Interviewer: One residue stands out on this face of the target: a lysine, positively charged, among several acids. The target is the copper chaperone CopZ from Picrophilus oshimae, or perhaps one domain of it, a protein that handles copper inside the cell. What is the starting point? The sequences are these, numbered straight along each chain.

Target: MTKMKVTLKVYGMTCDDCVLHVKKGLEQVGKNVKVSIDGNASLEIDDSIDPYKIPSLEVFSGRYKAQVREIKDE

Starting nanobody: EVQLQASGGGLVQAGGSLRLSCAASRSIDSLLMMGWYRQAPGKQRELVASIISSGRARYPDSVKGRFAISRDNAENTVYLQMNSLKPEDTAVYYCNTLDLAVRRFWGQGTQVTVSS

Computed backbone of the complex, before any changes:
């Protein structure tokens, strides 16, 4: 089983409801999603998914923005 | 919504080659992935090739070295070159994509039959 761990910096989260929305958005594409209010986030995705398109997901098309910080093959 | 049109299947003798095409109704650069799956009778559908916008491709061991996926951004099309075909490759082949809302879209299947 081939997976990638992707670490993100997420901007625009100001409350726990914001964190939940971002977490739900990332859970559509990956597993073991962790999002904290300080902007740190991580998830595991299948290696068939383009990790550099994660910041382009619909959840990041408005007030929330994301940048890829690290990609590790597992 | 993404519409996918798959073509190129057929009947071929073992050891032969086929090339499948999958044309998308919109830019393939705006998608999370493009891929080919296959399903043989009585088996689960399995991924046989995927490609992302950088050109990075992934294959399971069962086809690695024999199948090659490629993309043509100008035509919004991906191709699956299948070489050294075996009877075990007989299946309906489906192209598939995920969009930026993480919605999955499937093309119609194309039958590939490999005779001994």
């Amino acid at each position: 089983m081939t997976k990638m761990k992707v670490t993100l910096k997420v901007y625009g989260m100001t409350c726990d409801d914001c964190v939940l929305h971002v977490k739900k958005g990332l859970e559509q594409v990956g597993k073991n999603v962790k999002v904290s209010i300080d902007g740190n986030a991580s998830l595991e995705i299948d290696d068939s998914i383009d990790p550099y398109k994660i910041p382009s997901l619909e959840v990041f098309s408005g007030r929330y923005k994301a940048q890829v910080r690290e990609i590790k093959d597992e | 919504e993404v519409q996918l049109q798959a073509s190129g299947g057929g009947l071929v003798q073992a050891g032969g080659s086929l090339r499948l095409s999958c044309a998308a109704s919109r830019s393939i650069d705006s998608l999370l992935m493009m891929g080919w799956y296959r399903q043989a009778p009585g088996k689960q559908r399995e991924l046989v090739a995927s490609i992302i916008s950088s050109g990075r491709a992934r294959y399971p061991d069962s086809v690695k070295g024999r199948f090659a996926i490629s993309r043509d951004n100008a035509e919004n099309t991906v191709y699956l070159q299948m070489n050294s075909l075996k009877p075990e490759d007989t299946a309906v082949y489906y192209c598939n994509t995920l969009d930026l809302a993480v919605r999955r879209f499937w093309g119609q299947g194309t039958q590939v039959t490999v005779s001994s």

Designer: That lysine is the target's Lys53. Around it lie the acids Asp47, Asp50, Glu58 and Asp73, with greasy patches at Val29, Ile49 and Leu57. The nanobody meets them with three loops. In CDR1, Asp29 and Leu32 reach Lys53 and Asp50. In CDR2, Arg58 forms a salt bridge with Asp47, while Ile52 and Ser53 meet Asp50. In CDR3, Leu100, Ala101 and Val102 cover Ser56, Glu58, Gln28 and Val29. Everything here, structures and outcomes alike, comes from a structure prediction model, and no experiment has tested it.

Interviewer: The first step makes two changes, S53F in CDR2 and L100Y in CDR3. What happens?

Designer: The pair is expected to be a much weaker binder, so the baseline stays. Ser53 hydrogen-bonds to the target's Asp50, and Leu100 lies against Ser56 while its backbone pairs with Glu58. With both replaced, the model no longer settles on a reliable docking, so there are no new contacts to compare. Two larger aromatic rings may crowd a close fit, but the step can't say which is to blame.

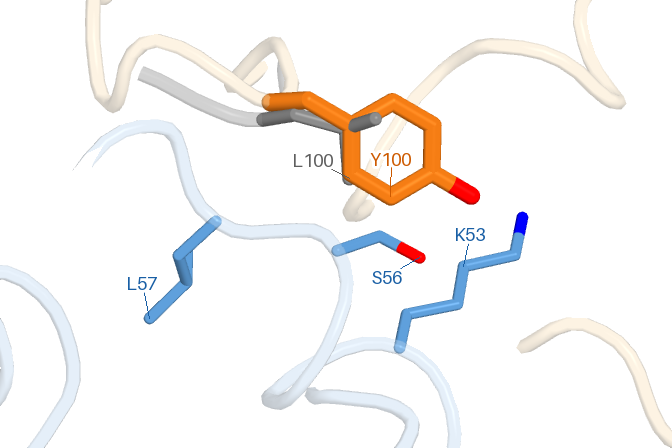
L100Y in CDR3, with the target's Lys53, Ser56 and Leu57; the old side chain is gray, the new one orange and the target blue. In every panel, a dashed line is a polar contact in that particular model; some don't hold up in repeat predictions, and the text doesn't count them.

Interviewer: Next is V102Q, a single change in CDR3. How does it fare?

Designer: It is predicted to impair binding, and the baseline is kept. Val102 rests on the target's Gln28 and Val29. With glutamine there, the predicted docking becomes unreliable. A likely reason is polarity: glutamine is a poorer partner than valine for the greasy side chain of Val29.

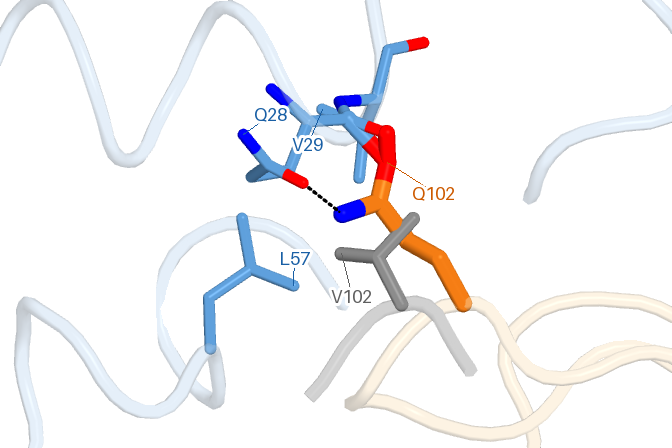
V102Q in CDR3, with the target's Gln28, Val29 and Leu57.

Interviewer: Then three changes arrive together: L32I in CDR1, I52Y in CDR2 and A101K in CDR3. Where does that leave the design?

Designer: It is expected to be a stronger binder, and all three changes enter the baseline. Ile32 keeps what Leu32 had: the backbone pairing with Asp50 and the contact with Lys53 and Leu57. Tyr52 does more than Ile52, which touched only Asp50. It now covers Asp47, Ile49, Asp50 and Pro51 and hydrogen-bonds to the backbone of Asp47. Lys101 adds a salt bridge to Glu58. Arg56 gives up its hydrogen bonds to the backbone of Asp47 and Ile49. The broad tyrosine and the new charge pair plausibly help, but their shares can't be separated here.

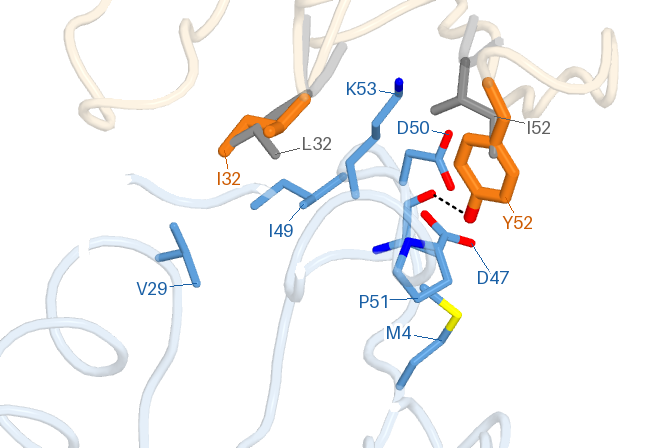
L32I and I52Y, with the target's Met4, Val29, Asp47, Ile49, Asp50, Pro51 and Lys53.

Interviewer: The following step is S30E, in CDR1. Does an acid there matter?

Designer: Hardly: predicted binding is about the same, and the baseline stays. Neither Ser30 nor Glu30 has a steady contact with the target. Elsewhere, the binder's Arg56 gains a salt bridge with Asp73, while Met33 loses its touch on Ile49. Position 30 seems to lie outside the working interface.

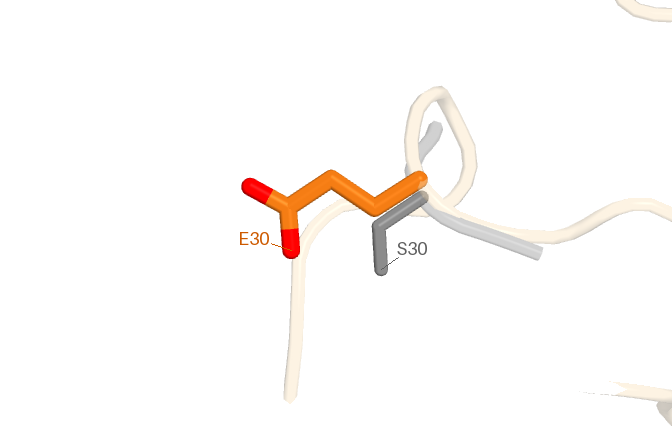
S30E in CDR1, where no target residue is close enough to be drawn.

Interviewer: Now K101G, which trims the CDR3 lysine to glycine. What is the result?

Designer: A much weaker binder is expected, so Lys101 remains in the baseline. Lys101 lies along the target's Glu58 and forms a salt bridge with it. Glycine has no side chain to do either, and the docking is no longer predicted with confidence. Losing both bulk and positive charge beside an acid is the probable cause.

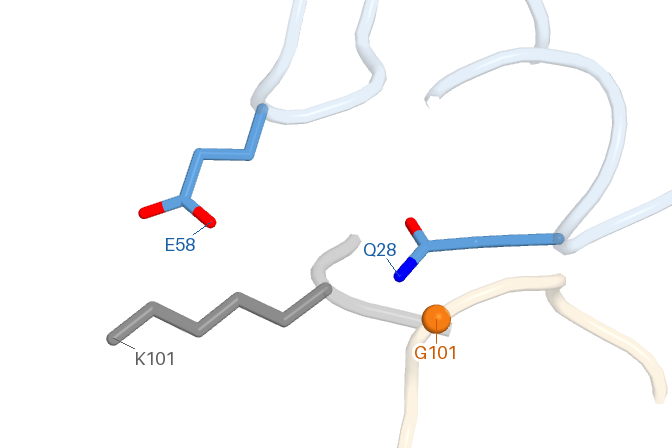
K101G laid onto the earlier design's pose, with the target's Gln28 and Glu58.

Interviewer: At position 52 in CDR2, the next step is Y52S. What does serine do there?

Designer: It is predicted to impair binding, and the baseline keeps its tyrosine. Tyr52 spans Asp47, Ile49, Asp50 and Pro51 and hydrogen-bonds to the backbone of Asp47. Ser52 reaches only Asp50, and nearby Met33 also loses Ile49. Serine is probably just too small to cover this loop.

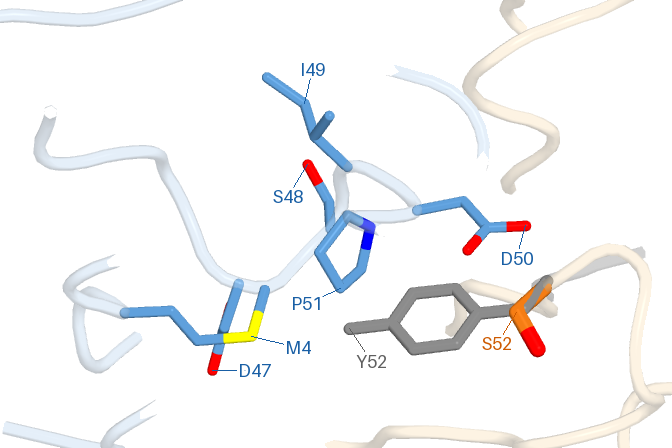
Y52S in CDR2, with the target's Met4, Asp47, Ser48, Ile49, Asp50 and Pro51.

Interviewer: And Y52T, at the same position?

Designer: This is expected to be a far weaker binder, so Tyr52 stays. Thr52, like serine, touches only Asp50. Ile32 loses Leu57 and Met33 loses Ile49. Arg58 gains a salt bridge with Asp73, which evidently doesn't make up for the rest. Small size again looks like the problem, though the contacts don't explain why threonine fares worse than serine.

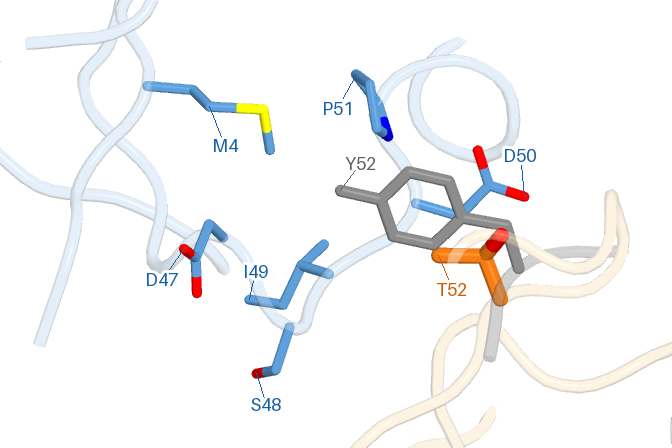
Y52T in CDR2, with the target's Met4, Asp47, Ser48, Ile49, Asp50 and Pro51.

Interviewer: Back to CDR1 for L31F. What comes of it?

Designer: The change is predicted to improve binding, and Phe31 joins the baseline. The contacts don't show why. Leu31 only grazes the target's Lys53, and so does Phe31. The one other difference is a loss, as Leu98 no longer rests on Ile49. The gain is real in the ranking, but its cause stays open.

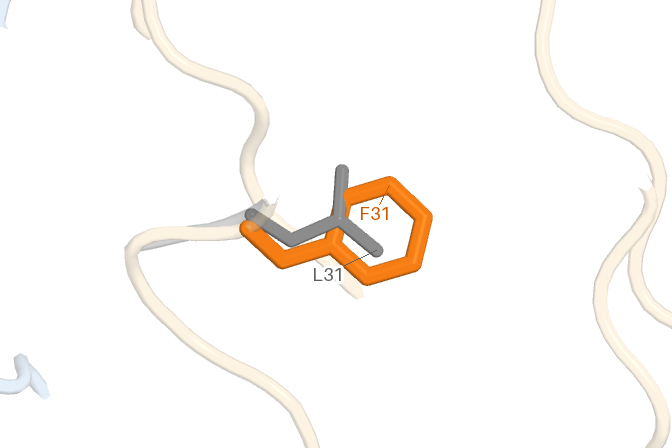
L31F in CDR1, where no target residue is close enough to be drawn.

Interviewer: Position 102 returns with V102F. How does the larger side chain do?

Designer: It is expected to be a weaker binder, and Val102 is retained. Phe102 keeps Gln28 and Val29 and adds Leu57. Yet its neighbors suffer: Leu100 loses its backbone pairing with Glu58, and Lys101 no longer lies against that residue. Phenylalanine may be too big here, gaining its own contact at the expense of the rest of the loop.

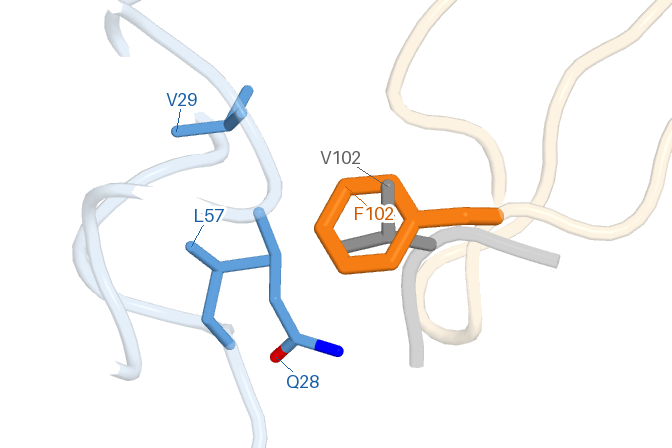
V102F in CDR3, with the target's Gln28, Val29 and Leu57.

Interviewer: The next step combines D29N and F31M in CDR1 with S53Y in CDR2. What is the verdict?

Designer: Predicted binding is essentially unchanged, so the baseline stands. Asn29 keeps the backbone hydrogen bond to Lys53, and Met31 grazes that lysine as Phe31 did. Tyr53 keeps the backbone hydrogen bond to Asp50 but trades the serine's side-chain hydrogen bond for contact with Lys53. That exchange may roughly balance, though three changes at once could also hide opposing effects.

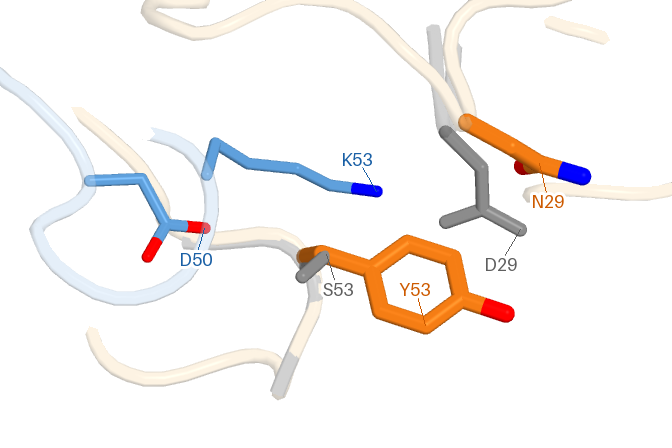
S53Y and D29N, with the target's Asp50 and Lys53.

Interviewer: Then F31S, I32T and S53T are made together. How does the trio fare?

Designer: Much worse: it is expected to be a far weaker binder, and none of the three is kept. In the baseline, Ile32 lies against Lys53 and Leu57 and pairs through its backbone with Asp50, where Ser53 also bonds. The changed design has no dependable docking. Two greasy CDR1 residues have become small and polar, a plausible cause, but no single change can be blamed.

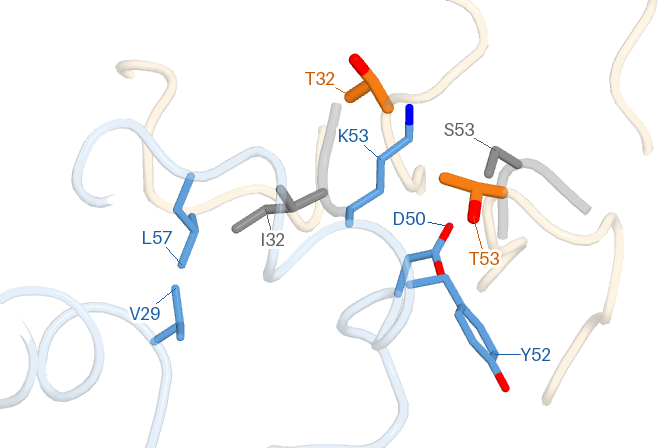
I32T and S53T laid onto the earlier design's pose, with the target's Val29, Asp50, Tyr52, Lys53 and Leu57.

Interviewer: I32F and Y52D come next, one in CDR1 and one in CDR2. What do they do?

Designer: Together they are predicted to impair binding severely, and the baseline is unchanged. The model finds no trustworthy docking. Asp52 would replace a broad aromatic with a negative charge beside the target's Asp47 and Asp50, so repulsion is a fair suspicion. Whether the bulkier Phe32 also hurts can't be told from this pair.

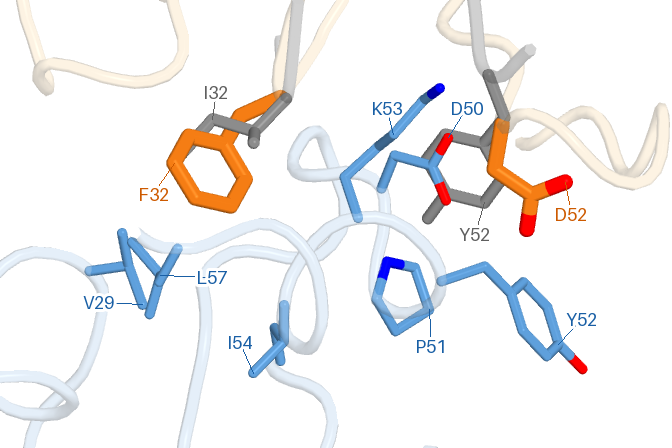
I32F and Y52D, with the target's Val29, Asp50, Pro51, Tyr52, Lys53, Ile54 and Leu57.

Interviewer: What about R58N, at the far end of CDR2?

Designer: A much weaker binder is expected, so Arg58 stays. In the baseline it forms salt bridges with both Asp47 and Asp73. Asn58 still touches Asp47 and hydrogen-bonds to its backbone, but it carries no charge. Lys101 also loses its salt bridge with Glu58, while Tyr52 picks up Met4. The missing positive charge between two acids is the likeliest reason.

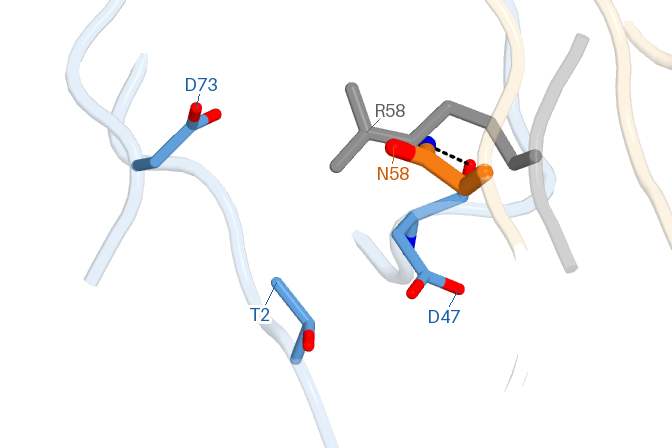
R58N in CDR2, with the target's Thr2, Asp47 and Asp73.

Interviewer: Position 52 again, now with Y52K. Does a positive charge suit it?

Designer: Not by this prediction: Y52K is expected to be a weaker binder, and tyrosine remains. Lys52 keeps the hydrogen bond to the backbone of Asp47 and the contact with Asp50 and Pro51. It loses contact with Ile49 and with the side of Asp47, and Lys101 loses its salt bridge with Glu58. A flexible charged chain probably covers Ile49 less well than an aromatic ring.

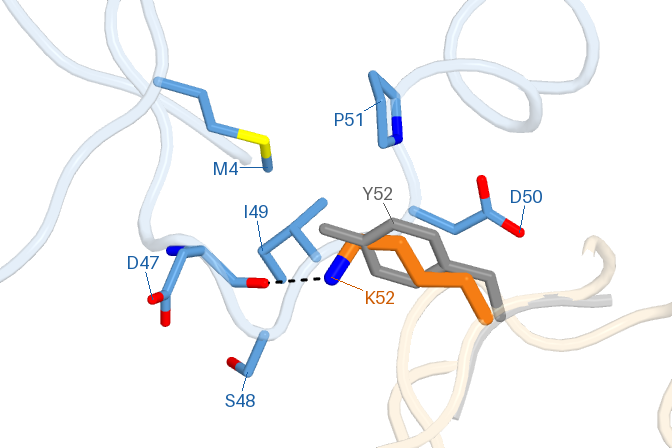
Y52K in CDR2, with the target's Met4, Asp47, Ser48, Ile49, Asp50 and Pro51.

Interviewer: Three CDR2 changes follow: S50Q, Y52R and S53N. What is the outcome?

Designer: They are predicted to impair binding badly, so the baseline holds. Ser50 sits on the target's Ser48, Tyr52 covers the loop beside it, and Ser53 bonds to Asp50. Once all three change, the docking can't be placed reliably. Losing the tyrosine's aromatic surface may contribute, but the three effects are not separated.

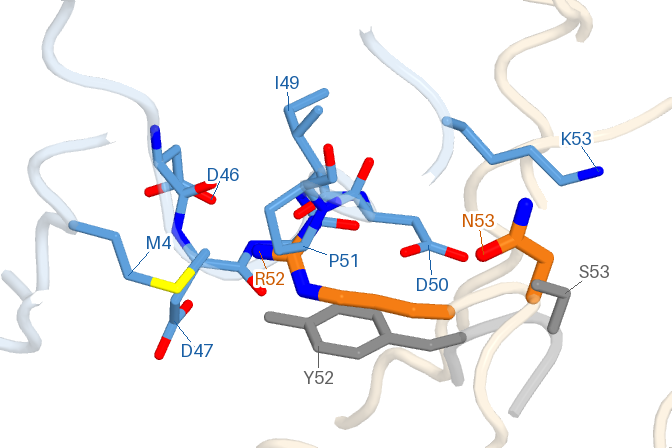
Y52R and S53N laid onto the earlier design's pose, with the target's Met4, Asp46, Asp47, Ser48, Ile49, Asp50, Pro51 and Lys53.

Interviewer: Next comes R58S. How does serine compare with arginine?

Designer: Far worse: a much weaker binder is expected, and Arg58 is kept. Ser58 manages a hydrogen bond to Asp47, but both salt bridges, to Asp47 and Asp73, are gone. As with asparagine, a polar but uncharged side chain seems a poor substitute for a positive one here.

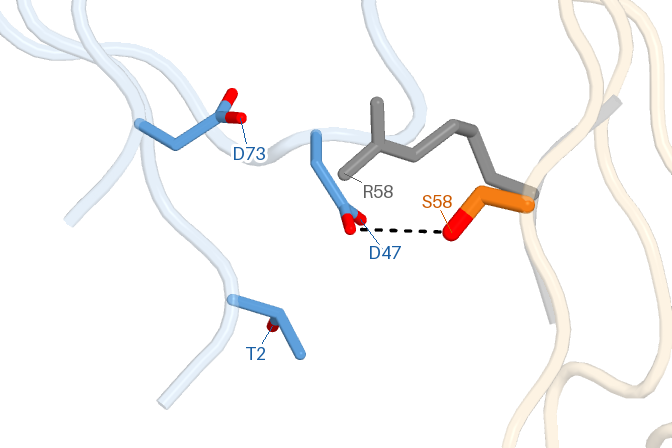
R58S in CDR2, with the target's Thr2, Asp47 and Asp73.

Interviewer: And R58K, made together with L98I in CDR3?

Designer: This pair is predicted to improve binding, and both changes enter the baseline. Lys58 still lies against Asp47, though the salt bridges with Asp47 and Asp73 are no longer seen. Ile98 grazes Ile49 much as Leu98 did. Ile32 gains contact with Ile49, while Lys101 loses its salt bridge with Glu58. Lysine does keep a positive charge near the acids, but the contacts don't clearly explain the gain or assign it to either change.

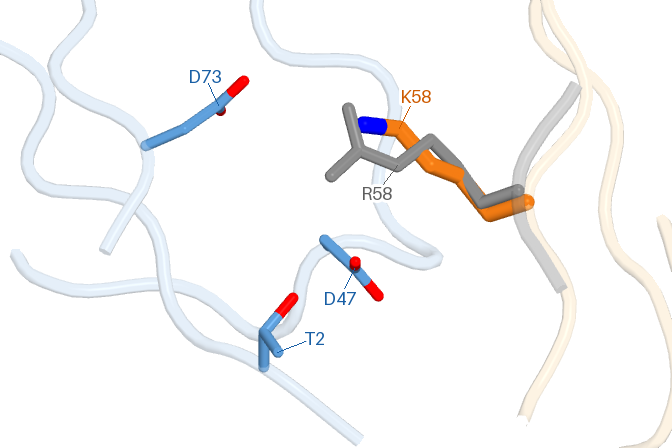
R58K in CDR2, with the target's Thr2, Asp47 and Asp73.

Interviewer: Which design stands best overall?

Designer: The one from that step, which is expected to be a much stronger binder than the start. It carries L31F, L32I, I52Y, R58K, L98I and A101K.

Final nanobody: EVQLQASGGGLVQAGGSLRLSCAASRSIDSFIMMGWYRQAPGKQRELVASIYSSGRAKYPDSVKGRFAISRDNAENTVYLQMNSLKPEDTAVYYCNTIDLKVRRFWGQGTQVTVSS

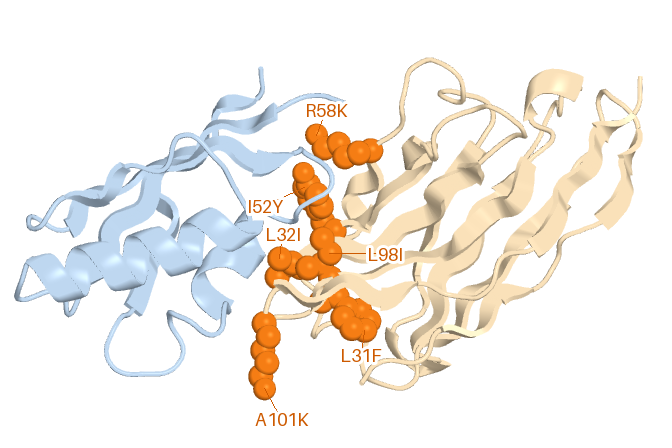
The whole final complex, with the target pale blue, the binder pale orange and the side chains that differ from the start shown as orange spheres.

Interviewer: What, then, does this target want from a binder?

Designer: The predictions favor a broad aromatic at binder position 52, over the target's Asp47 to Pro51. Serine, threonine and lysine each fall short there, and aspartate and arginine appear only in failing combinations. Position 58 wants a positive charge near Asp47 and Asp73: asparagine and serine both fail, while lysine is accepted alongside L98I.

In CDR3, position 102 favors a compact greasy side chain against Gln28 and Val29, as both glutamine and phenylalanine do worse. Position 101 wants more than glycine beside Glu58. Lysine serves well, though its advantage over alanine was never isolated. Leu100 is best left alone, with the caution that its only replacement came with another change.

In CDR1, isoleucine at 32 suits Ile49, Lys53 and Leu57, while threonine and phenylalanine appear only in combinations that fail. Phenylalanine at 31 helps, for reasons the contacts don't reveal. Position 30 matters little. Serine at 53 is a safe choice near Asp50. Tyrosine is tolerated there in one combination, and the other replacements all sit in failing groups.

Above all, avoid small side chains at 52, uncharged ones at 58, and a polar or oversized one at 102.